User: The target is a DUF6314 domain-containing protein from Alysiella, possibly just one domain of it.

Target sequence: MLLGIQNRFRQITSLTFTSRSQAGSQMNWHMNGTGTVAVRETPQSLDFDETITLSNGRIAHDKKRWRFSGSQLYFDRFRNGDYEQIFEFAYQNGEWVLQKHYWCDPDDYHASLQIEPQLIVFTIYVHSSRKNECLRYEYVAK

Starting nanobody, numbered sequentially: QVQLQESGGGLVQAGGSLRLSCAASGSIISGAYVGWYRQAPGKQREFVAISPIFLTIYAGSVKGRFTISRDNAKNTVYLQMNSLEPEDTAVYYCNVKDGSDNYWGQGTQVTVSA

Advisor: All structures and effects on binding here are computed predictions, not measurements.

User: What's the predicted effect of L55→I on binding?

Advisor: Negative. In the binder's CDR2, either side chain rests against the target's F17, M31 and A60, and binder I57 even gains contact with target L54. The contacts don't explain the loss, though isoleucine's branching near the backbone may fit less well. The starting design remains the parent.

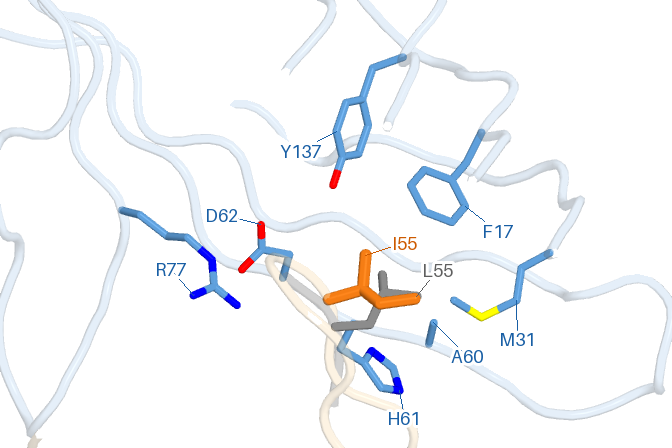
L55→I near target F17, M31 and A60, with the old side chain gray, the new one orange and target residues blue. In every panel, a dashed line is a polar contact in that particular model; some don't hold up in repeat predictions, and the text doesn't count them.

User: What happens to binding if we go with L55→D?

Advisor: Predicted binding gets much weaker, so the parent stays. The variant cannot be placed reliably on the target. Putting a charge against the nonpolar F17, M31 and A60 patch is probably costly.

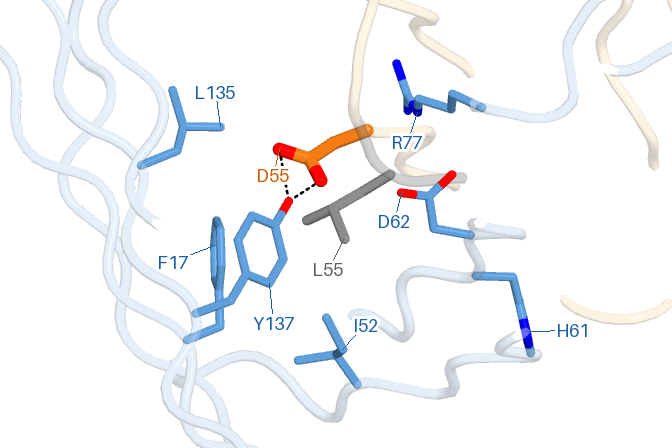
L55→D with target F17, H61, D62 and R77.

User: Is the S30→D variant worse at binding than the parent?

Advisor: Yes, it is predicted to be far worse, with no dependable binding mode, and is dropped. In CDR1, S30 hydrogen-bonds to the target's Y109 and C104 backbone. Aspartate cannot donate as that hydroxyl does, and may be repelled by target D105 and D107.

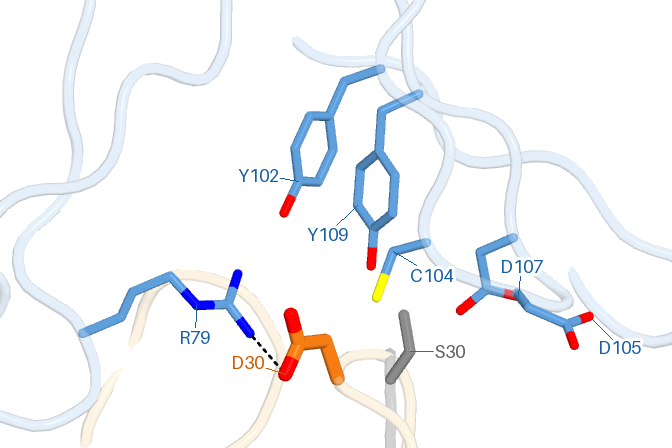
S30→D with target C104, D105, D107 and Y109.

User: Is A32→S/I53→L/T56→S deleterious to binding?

Advisor: No; it is predicted to be advantageous and becomes the parent. CDR1 position 32 still only grazes the target. In CDR2, L53 keeps the target's W29 and L135 but leaves Y109, while S56 preserves the backbone hydrogen bond with target H61. Target K131 loses its salt bridge with binder D98 and bonds to the binder's S30 backbone. No single replacement can be credited.

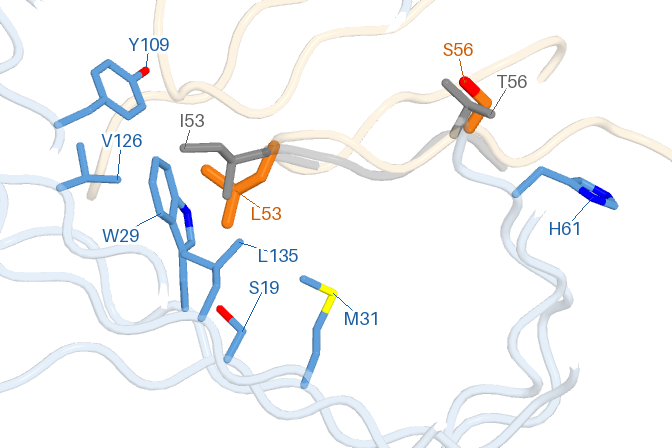
I53→L and T56→S with target W29, H61, Y109 and L135.

User: Can the Y33→M variant out-bind the parent?

Advisor: No, it falls short in the prediction, and Y33 stays. This CDR1 ring lies against the target's W29, which methionine hardly reaches, suggesting that a broad aromatic face helps. Target K131 also switches back from binder S30 to D98.

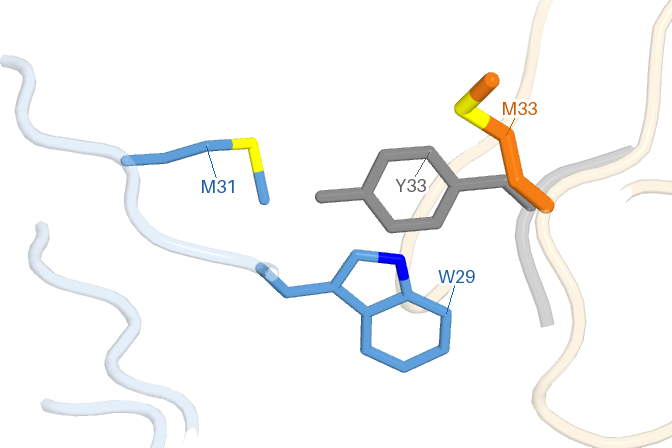
Y33→M with target W29 and M31.

User: How does binding shift, if at all, with S32→E/Y33→W/L53→F?

Advisor: The predicted shift is downward, so the parent holds. E32 makes only glancing contact, and W33 covers target M31 as well as W29. F53 leaves W29 and L135 for the target's R79, Y102 and Y109. Binder S30 loses hydrogen bonds to target C104, D107 and K131, which may outweigh the new contacts.

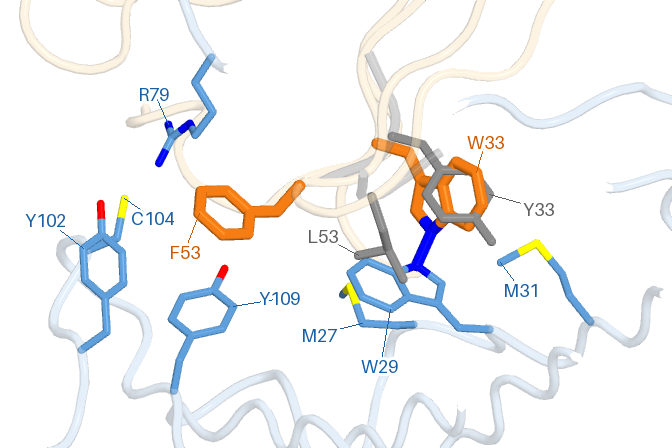
L53→F and Y33→W with target W29, M31, R79, Y102 and Y109.

User: What's the predicted effect of D98→K?

Advisor: Strongly negative, and it is discarded. In CDR3, D98 forms a salt bridge and a backbone hydrogen bond with the target's R130. With lysine, no credible complex emerges, plausibly because its positive charge faces R130 and K131.

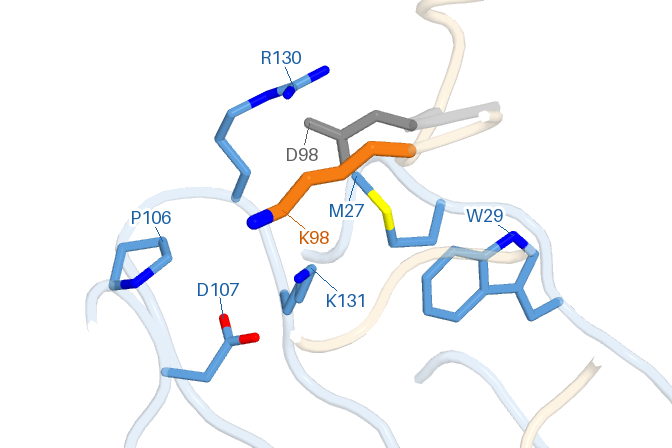
D98→K laid onto the parent's pose, near target R130 and K131.

User: What happens if we go with K97→Y?

Advisor: Predicted binding improves greatly, making this the new parent. The CDR3 lysine only brushed the target's W29, whereas tyrosine sits against M27 and hydrogen-bonds to the Q26 backbone. The pose shifts too: binder Y33 reaches M27, and S30 trades its earlier bonds for one to the target's D105 backbone. A ring with a polar tip seems to suit this loop.

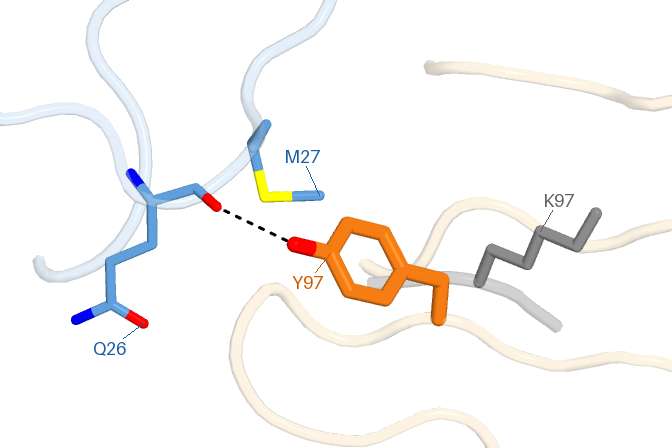
K97→Y with target Q26 and M27.

User: Is L53→Y/I57→W/S100→L worse at binding than the parent?

Advisor: Yes, far worse by prediction, so it is set aside. The parent's L53 now nestles among target V126, K131, E133 and L135; tyrosine moves to C104 and Y109 instead. In CDR2, W57 exchanges target M31 and R58 for F17 and D62. In CDR3, L100 loses serine's hydrogen bonds to target Q26 and R130. Any of these could contribute.

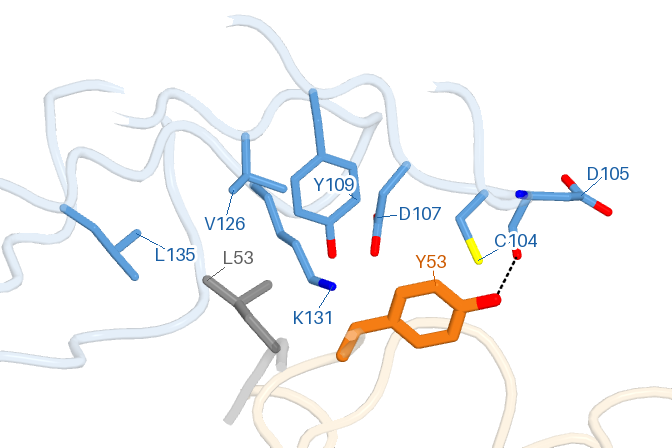
L53→Y with target C104, Y109, V126, K131 and L135.

User: Is V34→A/D98→S/S100→R deleterious?

Advisor: No; the prediction is favorable, and this becomes the parent. CDR1 position 34 has no lasting target contact either way. S98 keeps the backbone hydrogen bond to target R130, while binder D101 takes over the salt bridge, so an acid at 98 appears dispensable. R100 only skims target Q26 and R130, and binder Y33 gains K131. These contacts don't clearly explain the gain.

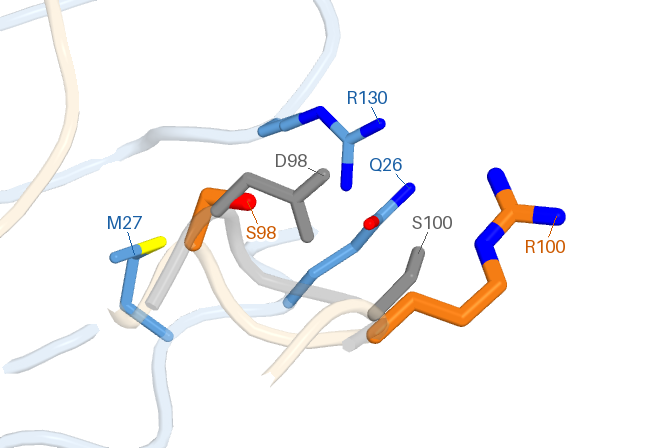
D98→S and S100→R with target Q26, M27 and R130.

User: Can F54→V/L55→Y/S98→R out-bind the parent?

Advisor: No, it is predicted to fall far short, with no trustworthy placement, and the parent stands. The replacements remove a CDR2 ring from the target's R77 and Y109, enlarge the residue against F17 and D62, and put a positive charge beside R130. That last change echoes D98→K, but its share is unknown.

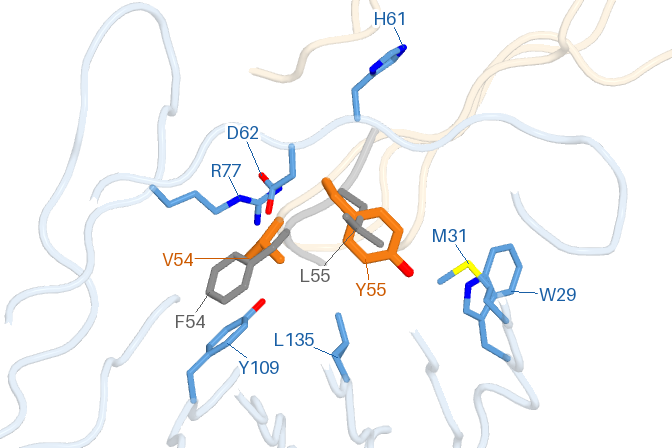
L55→Y and F54→V laid onto the parent's pose, near target D62, R77 and Y109.

User: How does binding shift with S30→V/L55→I/S56→A?

Advisor: Sharply downward in the model, so none is kept. V30 loses the hydrogen bond to the target's D105 backbone, and I55 retains F17 but swaps D62 for L135. A56 keeps the backbone bond with target H61. Given the earlier trials, positions 30 and 55 are the likelier causes.

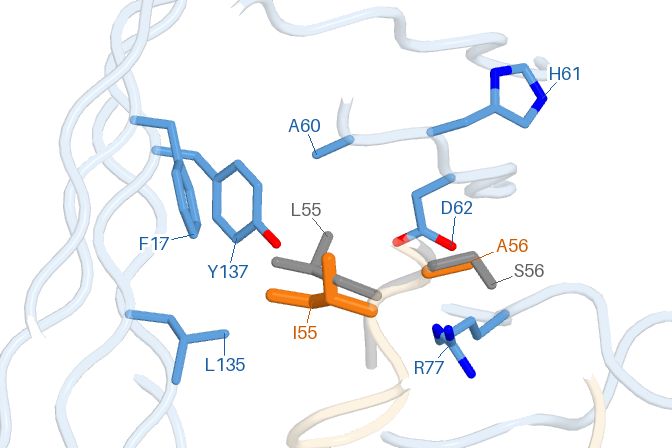
L55→I and S56→A with target F17, H61, D62 and L135.

User: What's the predicted effect of P52→F?

Advisor: Strongly negative; proline stays. This CDR2 residue rests on the target's W29, and phenylalanine reaches M27 and K131 as well. However, binder Y33 loses K131, L55 loses D62, and Y33 replaces Y97 in bonding to the M27 backbone. The bulky ring may displace its neighbors, or the loop may need proline's rigidity.

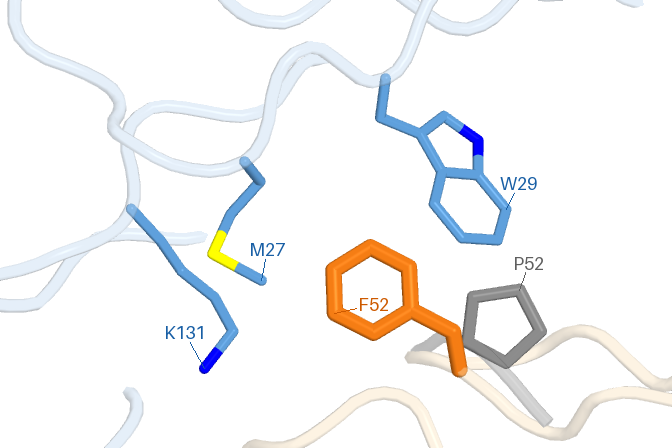
P52→F with target M27, W29 and K131.

User: What happens if we go with F54→D/S56→I/I57→R?

Advisor: Predicted binding gets much weaker, with no convincing arrangement, so the parent is unchanged. Charges replace both the ring against target R77 and Y109 and the isoleucine against target M31, L54, R58 and A60. Lost hydrophobic contact is a plausible cause, though I56 could also disturb the backbone pairing with H61.

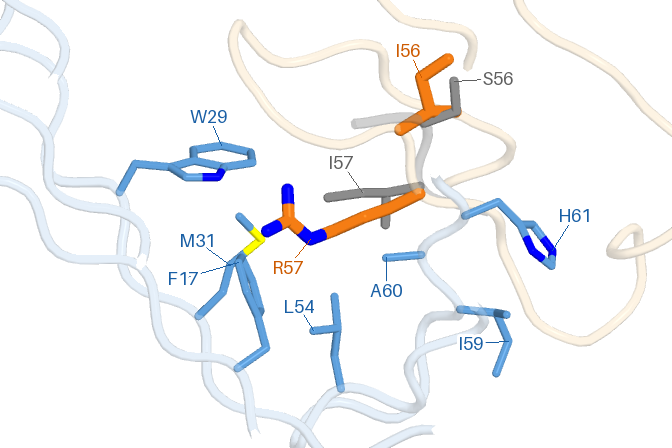
I57→R and S56→I laid onto the parent's pose, near target M31, L54, A60 and H61.

User: Is Y33→F/L53→K/S56→H worse at binding than the parent?

Advisor: Yes, it is predicted to be far worse, and its position on the target is unresolved. F33 drops the hydroxyl from a ring touching target M27, W29 and K131. K53 brings charge toward target V126, K131 and L135, and H56 adds bulk beside H61. Their effects can't be separated, and the parent is retained.

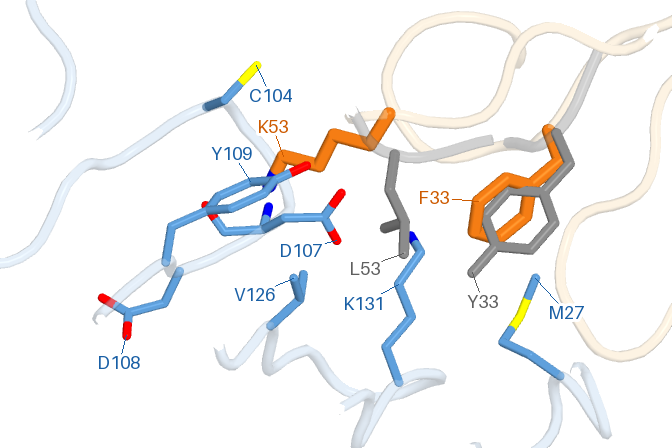
L53→K and Y33→F laid onto the parent's pose, near target M27, V126 and K131.

User: Which design is best overall?

Advisor: The one carrying A32→S/V34→A/I53→L/T56→S/K97→Y/D98→S/S100→R. Its interface is confidently modelled, and its predicted binding is far better than the starting design's.

Final sequence: QVQLQESGGGLVQAGGSLRLSCAASGSIISGSYAGWYRQAPGKQREFVAISPLFLSIYAGSVKGRFTISRDNAKNTVYLQMNSLEPEDTAVYYCNVYSGRDNYWGQGTQVTVSA

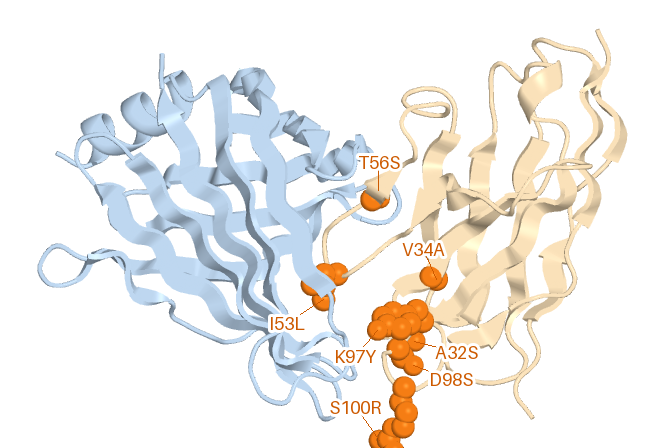
The final complex, with the target pale blue, the binder pale orange and side chains that differ from the start as orange spheres.

User: What does this target want from a binder?

Advisor: The predictions favor a largely hydrophobic CDR2: P52 against the target's W29, L53 against V126 and L135, F54 against R77 and Y109, L55 against F17, and I57 against M31 and A60. Binder S56 and Y58 add backbone hydrogen bonds with target H61 and I59.

They also favor tyrosines at binder positions 33 and 97 against the target's M27 region, Y97 being the clearest single gain. A small hydrogen-bond donor suits position 30, and binder S98 and D101 hold target R130.

They disfavor aspartate at 30 or 55, isoleucine at 55, methionine at 33, phenylalanine at 52 and positive charge at 98. The case against rings at 53, or charges at 53, 54 and 57, is less certain because it rests only on combined replacements.